Side-chain swaps in a minibinder against a bacterial L,D-transpeptidase domain

The target is a bacterial protein containing an L,D-transpeptidase catalytic domain, and the sequence used here may be just one domain of it.

Target sequence: MLWSELYNLVLDKLPGTSLLMDQRPFIYIDTRKQLLHWIDIDQAGNKTYSVSTASNGLGNRIDSCKTPIGIHCIKQKIGAGEPLGMVFSARQATGRVSNKTDNREEDEITSRILWLDGMEQGFNKGGDHDSSSRYIYIHGTSDEKRIGESVSAGCIRMKNTDVIDLFDQVVVNDVVIIQ

Starting minibinder, 63 residues: MSEIEKELKEATKELLKDQKIKTLQEKATAAFLIVKLVNRAFKNDKEKAEKFAKELVEIIANY

The predicted pose of the binder on its target:
């Protein structure tokens, strides 16, 4: 493959090159290492957090239970001001704070939600390959002991303190790259 | 080659190796990340940023 073909694909991968030239910090999720990097070159410090992505691996199709790949953005931030461990259901705070000694088998969505939207039409946006309508989040978890292991059903799980810290750093439309 | 250029080149090679990047889609996503990093590292010299970004994308393309 010619480098110029790949470079032009990068320039044309998203409508409008403004996201490529955007100077805001951005998120890179390394699914092989189970790490999320918040990258801010101007402040001389990146932040790195442990994550848990899908046990089924990587995939963009609806109902695959896989973590989608490619270029995303933050569509919506949910949970501002909620206490650490607040349990969410259908993107609504339940009023219950998760008890870490609770031996629930199912993961709970806690603390904060960063709802992702795919930015690559026909790859992670639209049709049956749409990360937003699959409800792919970066979120806190009641199962912090497994952070660093690939145990989710598609979302990107974080420790509650970590997702709160990340939430306070990001804004809607910030870029999230998953690979 | 400056120290930041050397570091970005090594980071590109490590990204390709660590992520086992193989498909065109994976290469395109990796290239997007690298171009974004280069554009920030050389935000005050767009000509140098473009030239160096193309050099790193060539490494990805030939992997």

The site spans a helical patch of the target, including Trp3, Leu6, Leu9, Val10 and Leu20, and a strand surface carrying Phe26, Tyr28, Ile71 and Ile177. Beside these largely hydrophobic surfaces lie the target's polar Asp30, Arg32, Glu120 and Gln179. The binder lays helix 2 across the site, with helix 1 near Asp30 and helix 3 against Trp3. All structures and outcomes here come from a structural model, so they are plausible predictions that no experiment has checked.

1. The first round makes the swaps K27Q/F32D in helix 2. Lys27 rests on target Leu6, while Phe32 sits among target Val10, Leu14, Leu20, Ile71 and Ile177. The calculation strongly disfavors the pair and cannot place the binder reliably. Burying a carboxylate in a hydrophobic pocket is the likely problem, although the swap at 27 may contribute.

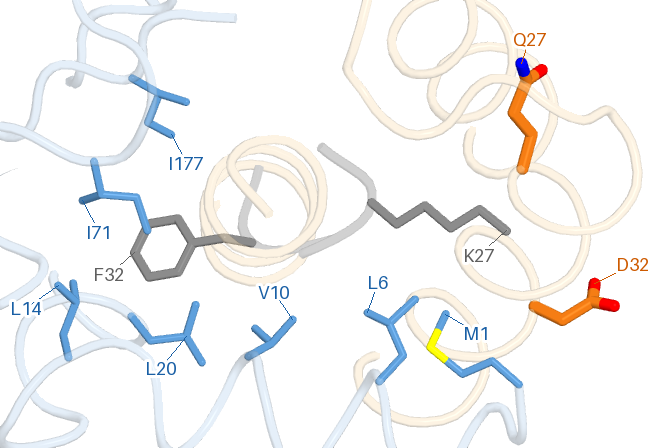
F32D/K27Q laid onto the earlier pose near target Leu6, Val10 and Ile71, with old side chains gray, new ones orange and target residues blue. In every panel, a dashed line is a polar contact in that particular model; the text counts only contacts that most of the models share.

2. E26K/K27E/K36T/R40L alters four charged residues of helix 2. The Glu26 backbone hydrogen-bonds to target Gln179, and Lys27 touches target Leu6. Lys36 and Arg40 both lie against target Phe26 and hydrogen-bond to the target backbone. This variant is expected to be a much weaker binder than the start. Its placement is uncertain, but leucine cannot make the side-chain hydrogen bonds of Arg40, which may be part of the cost.

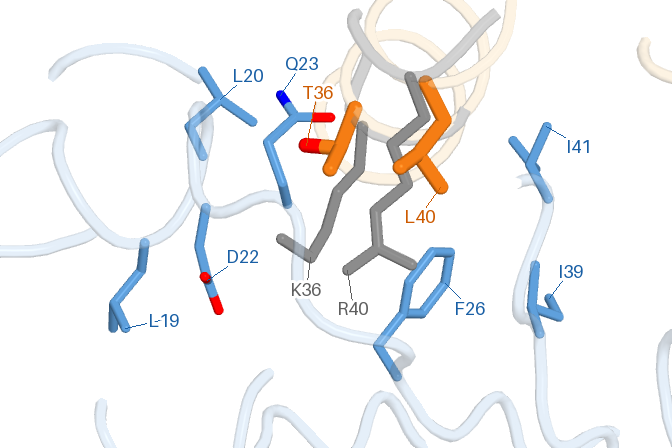
R40L/K36T laid onto the earlier pose, with target Leu19, Phe26, Ile39 and Ile41.

3. K27F/A61Y puts aromatic rings on helices 2 and 3. Both original residues contact target Leu6, and Ala61 also meets target Trp3. The result is strongly disfavored, with no dependable binding geometry. Two large rings may crowd the same stretch of target helix.

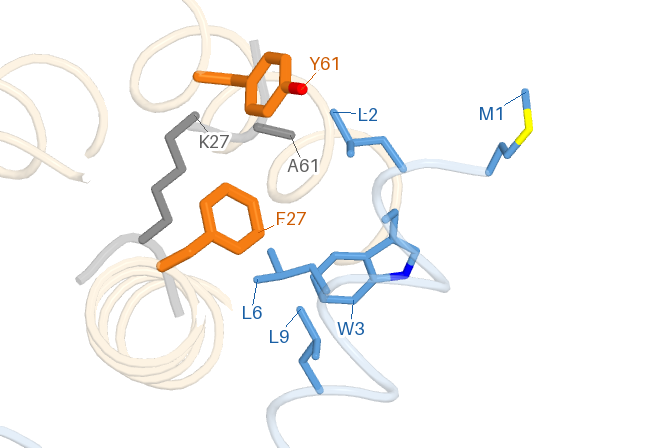
A61Y/K27F beside target Trp3, Leu6 and Leu9.

4. A28L/T29S changes neighbors in helix 2, where Ala28 touches target Leu9 and Thr29 touches target Gly70 and Gln179. The expectation is a weaker binder than the start. Leu28 reaches target Leu6 and Val10 as well as Leu9, but Ser29 loses Gly70, and binder Arg40 comes off target Phe26. Those losses may outweigh the added packing, though the two swaps cannot be separated here.

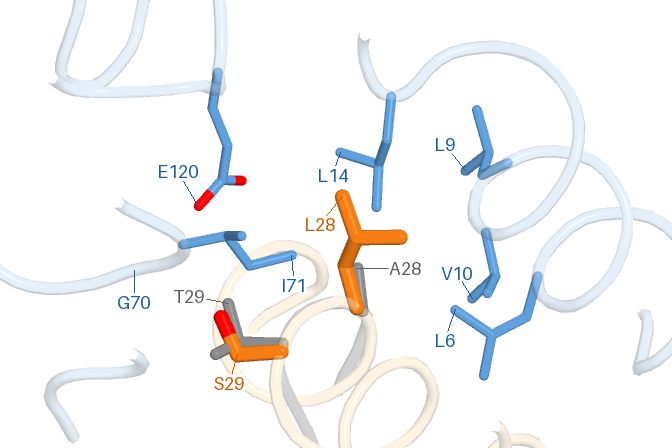
A28L/T29S with target Leu6, Leu9, Val10 and Gly70.

5. T29S/N39Y again replaces the threonine beside target Gly70 and Gln179, along with Asn39, which meets target Met21 late in helix 2. The calculation disfavors this pair too. Ser29 hydrogen-bonds to target Glu120 and, through its backbone, to Gln179, while Tyr39 stays on Met21. However, the Gly70 contact goes, and binder Ile21 leaves Gln179. The new hydrogen bonds may not repay the packing supplied by threonine's methyl group.

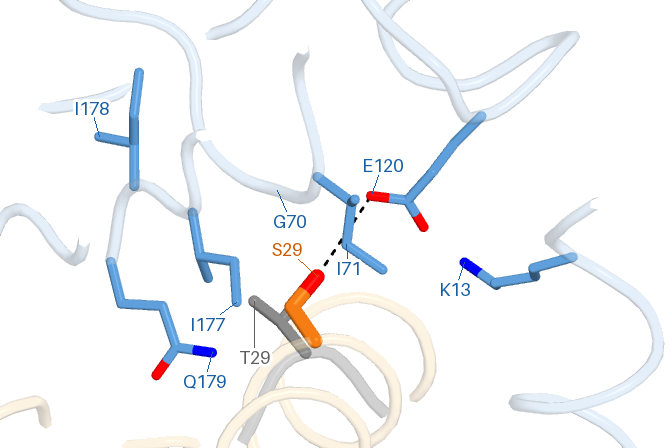
T29S with target Gly70, Glu120 and Gln179.

6. L24P is a single swap near the start of helix 2, where the leucine contacts target Met1. It is expected to weaken binding, so the starting design remains the best so far. The model offers no trustworthy contacts to explain this, but proline may distort the local backbone as well as remove the leucine's packing.

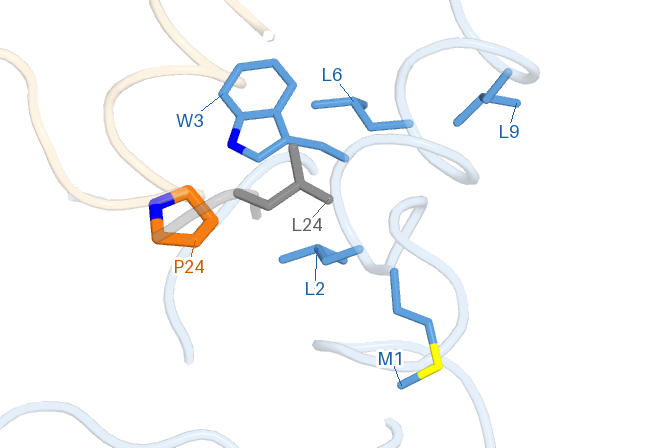
L24P near target Met1, Leu6 and Leu9.

7. L15Y/N39F changes Leu15 in helix 1, which only grazes target Tyr28, and Asn39, beside target Met21. The calculation favors the pair, and both swaps are carried forward. Tyr15 lies against target Tyr28 and hydrogen-bonds to both it and Gln179, while Phe39 keeps the Met21 contact. A backbone hydrogen bond to target Arg32 shifts from binder Asp18 to Gln19. Tyrosine plausibly suits this polar edge, and phenylalanine is a natural partner for methionine, so either or both could be responsible.

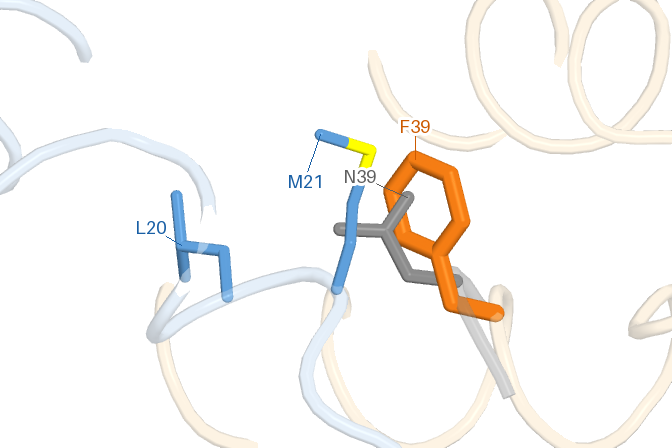
N39F beside target Leu20 and Met21.

8. Y15L/T29S/F39N/V57I reverses both of those swaps, removing the tyrosine at target Tyr28 and Gln179 and the ring on target Met21. It also changes Thr29, on target Gln179, and Val57 of helix 3, on target Leu6. Against the best design so far, it is strongly disfavored. Leu15 makes only glancing contact, and Ser29 stays on Gln179. Asn39 hydrogen-bonds to the backbone of target Leu20, and Ile57 adds target Trp3 and Tyr7. Losing the tyrosine's hydrogen bonds probably contributes, as may binder Ile21 again leaving Gln179.

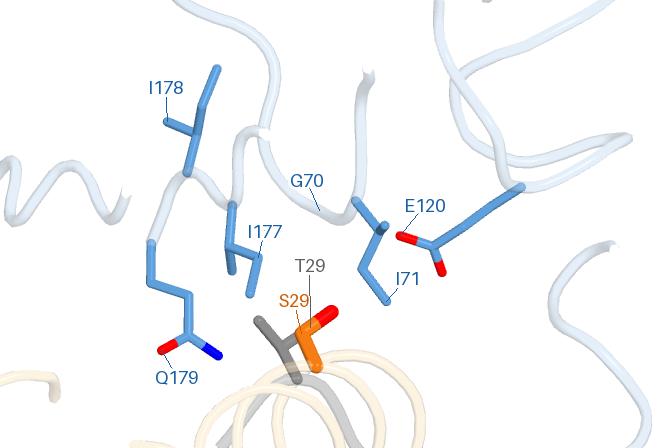
T29S among target Gly70, Ile71, Glu120 and Gln179.

9. Q25R/F32L alters two residues of helix 2. Gln25 hydrogen-bonds to target Lys13 and Glu120 and rests on target Phe123, while Phe32 fills the pocket around target Val10, Leu14 and Ile71. Much weaker binding is expected, and the model finds no convincing arrangement. Leucine may underfill the pocket, and arginine would bring positive charge toward Lys13.

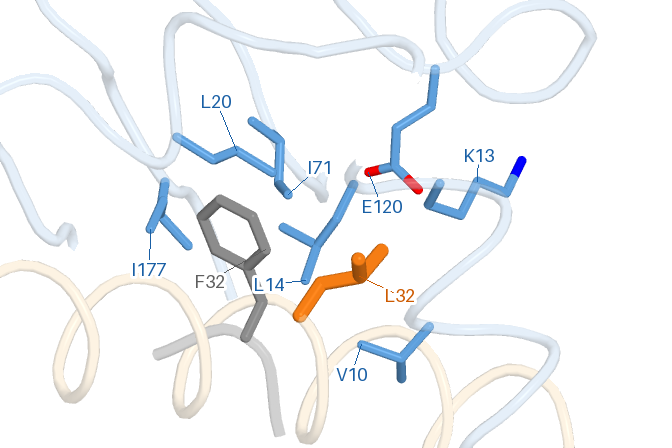
F32L with target Val10, Leu14, Leu20, Ile71 and Ile177.

10. F32L/K36E/R40D/K43D combines the same pocket swap with three charge reversals. Lys36 and Arg40 hydrogen-bond to the target backbone at Leu19 and Arg24, respectively, and Lys43, in the following loop, touches target Ile41. The calculation strongly disfavors the set and leaves its position unresolved. Carboxylates cannot donate hydrogen bonds to backbone carbonyls and may be repelled by target Asp22 and Asp42, although losing Phe32 could matter as much.

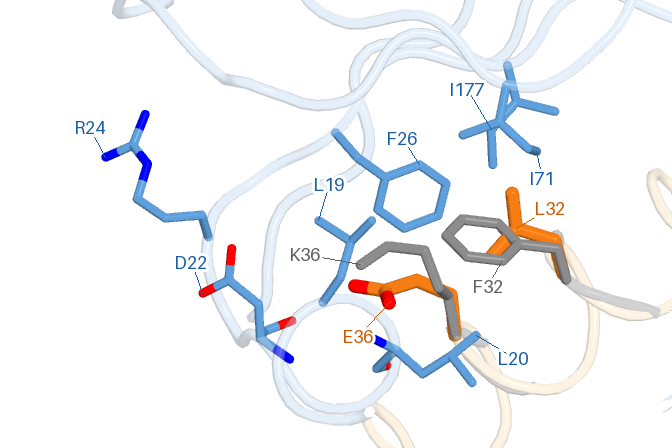
F32L/K36E laid onto the earlier pose, with target Leu19, Asp22, Phe26 and Ile71.

11. L24R/F39L changes both ends of helix 2, where Leu24 now contacts target Leu9 and Phe39 contacts target Met21. This is expected to be a much weaker binder, and no reliable complex emerges. Arginine may sit poorly by the target helix, or leucine may cover Met21 less well than a ring does.

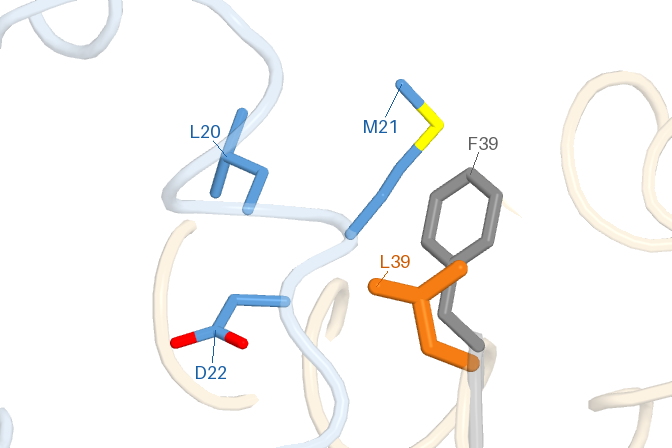
F39L laid onto the earlier pose beside target Leu20, Met21 and Asp22.

12. K54R/V57I makes two conservative swaps in helix 3, at residues touching target Trp3 and Leu6, respectively. The pair is strongly disfavored by the calculation. With the binder's placement uncertain, contacts do not explain so large an effect, though this face may have little room for extra bulk.

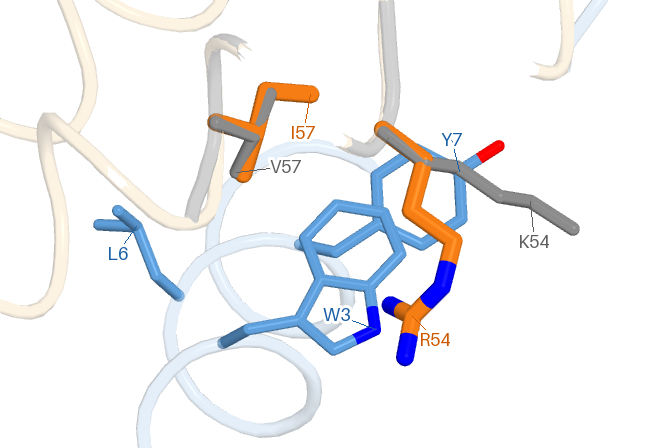
V57I/K54R laid onto the earlier pose, with target Trp3, Leu6 and Tyr7.

13. Q19H changes a helix 1 residue that hydrogen-bonds to target Asp30 and, through its backbone, to target Arg32. The calculation strongly favors this lone swap, which joins the best design so far. His19 hydrogen-bonds to both target Tyr28 and Asp30 while lying against Arg32. Binder Asp18 regains its backbone bond to Arg32, and binder Tyr15 settles against target Gln179, though binder Lys20 and Leu37 lose some packing. The likely advantage is a rigid ring that presents its nitrogens to neighboring polar partners.

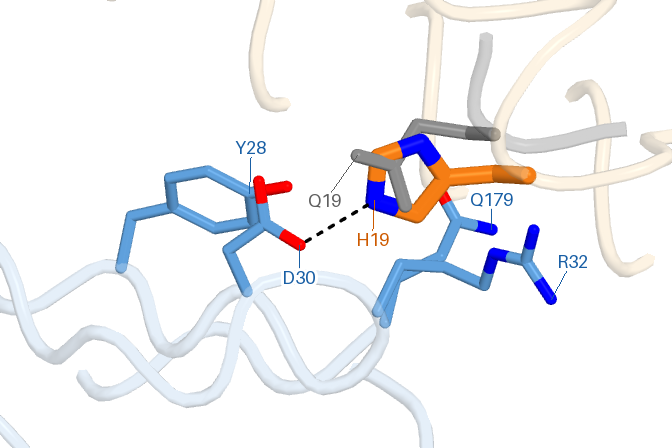
Q19H with target Tyr28, Asp30, Arg32 and Gln179.

14. F32P/K36P/E58I/A61Q replaces the pocket phenylalanine, the lysine on target Phe26, and two helix 3 residues that contact target Trp3. Binding is expected to be far weaker, and the model cannot settle on a complex. Two prolines probably disrupt helix 2, so little can be learned about the swaps in helix 3.

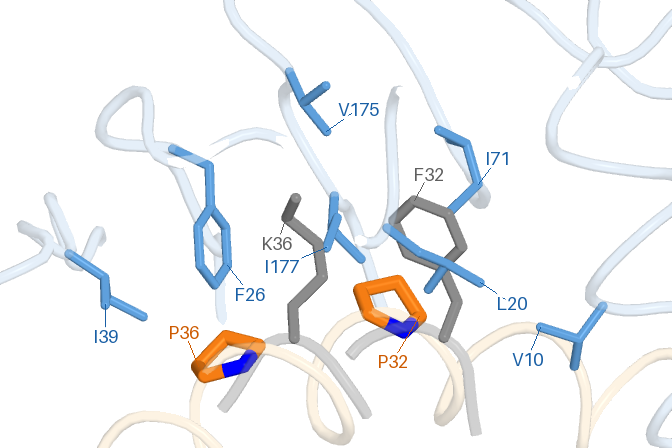
F32P/K36P laid onto the earlier pose, with target Val10, Phe26, Ile71 and Ile177.

15. Y15Q/A30L changes Tyr15, which touches and hydrogen-bonds to target Tyr28 and Gln179, and Ala30 of helix 2, which only brushes Gln179. The variant is disfavored by the calculation. Gln15 hydrogen-bonds to target Tyr28 and Asp30, while Leu30 adds almost no contact. Binder His19 trades its Tyr28 bond for one to the Gln179 backbone, and binder Ile21 and Glu26 lose their hold on Gln179. Despite a new salt bridge from binder Glu14 to target Lys33, the rearranged network seems to fit less well.

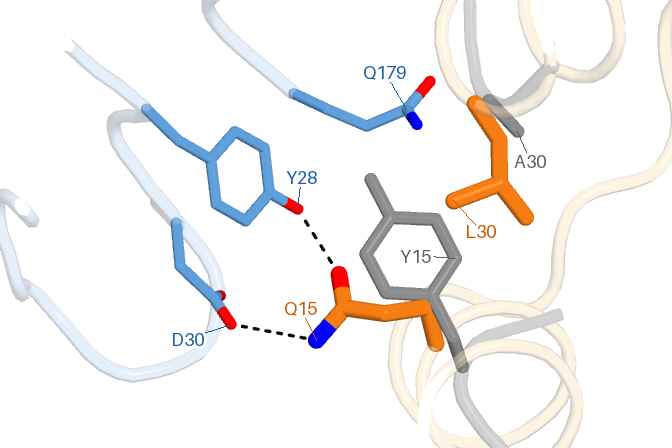
Y15Q/A30L with target Tyr28, Asp30 and Gln179.

16. L24E/A28L/K36M/K43V runs along helix 2 and into the next loop. Leu24 and Ala28 touch target Leu9, and Lys36 contacts target Phe26 and bonds to the Leu19 backbone. Lys43 meets target Ile41 and forms a salt bridge with target Asp42. The combination is expected to be a stronger binder and is kept. Leu28 spans target Leu6, Leu9 and Val10, Met36 lies on target Phe26 and Val175, and Val43 meets target Gln23 and Ile41. Glu24 scarcely reaches target Met1. Broader hydrophobic packing probably outweighs the lost polar bonds, though no swap is isolated. Leu28's presence here makes T29S the likelier liability in round 4.

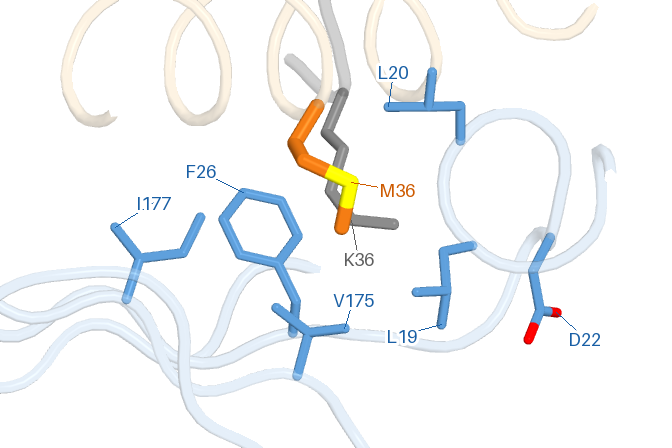
K36M with target Leu19, Phe26 and Val175.

The best design overall comes from round 16 and carries L15Y/Q19H/L24E/A28L/K36M/N39F/K43V. Its interface is modelled with confidence, and it is expected to be a much stronger binder than the start.

Final sequence: MSEIEKELKEATKEYLKDHKIKTEQEKLTAAFLIVMLVFRAFVNDKEKAEKFAKELVEIIANY

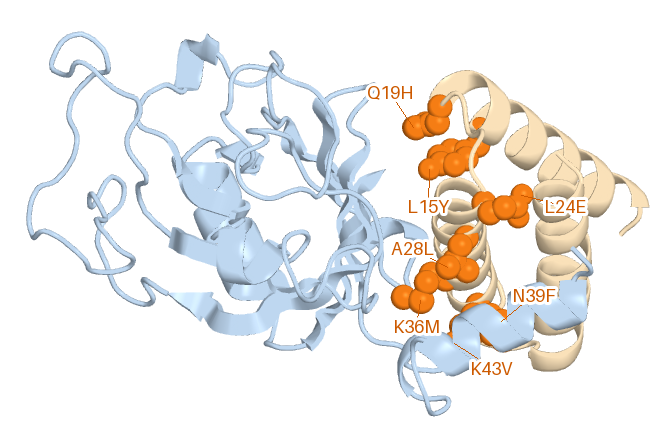
The final complex, with the target pale blue, the binder pale orange and side chains that differ from the start as orange spheres.

Against this target, the predictions favor an unbroken central helix with a broad hydrophobic face. Binder Phe32 occupies the pocket formed by target Val10, Leu14, Ile71 and Ile177, while binder Leu33 and Leu37 cover target Phe26. Leucine at 28, methionine at 36 and valine at 43 are favored as a group with Glu24, and phenylalanine at 39 together with Tyr15. At the polar edge, the predictions favor rings that can hydrogen-bond: binder Tyr15 toward target Gln179 and, most clearly, binder His19 toward target Tyr28 and Asp30.

They also favor keeping binder Gln25, Thr29 and Arg40, and leaving helix 3 as it is against target Trp3 and Leu6, although these positions were changed only in combinations. With the same caution, the things to avoid are a smaller or charged residue at 32, serine at 29, acidic residues across 36, 40 and 43, and extra bulk at 57 or 61. Proline in helix 2 is disfavored in every variant that contains it.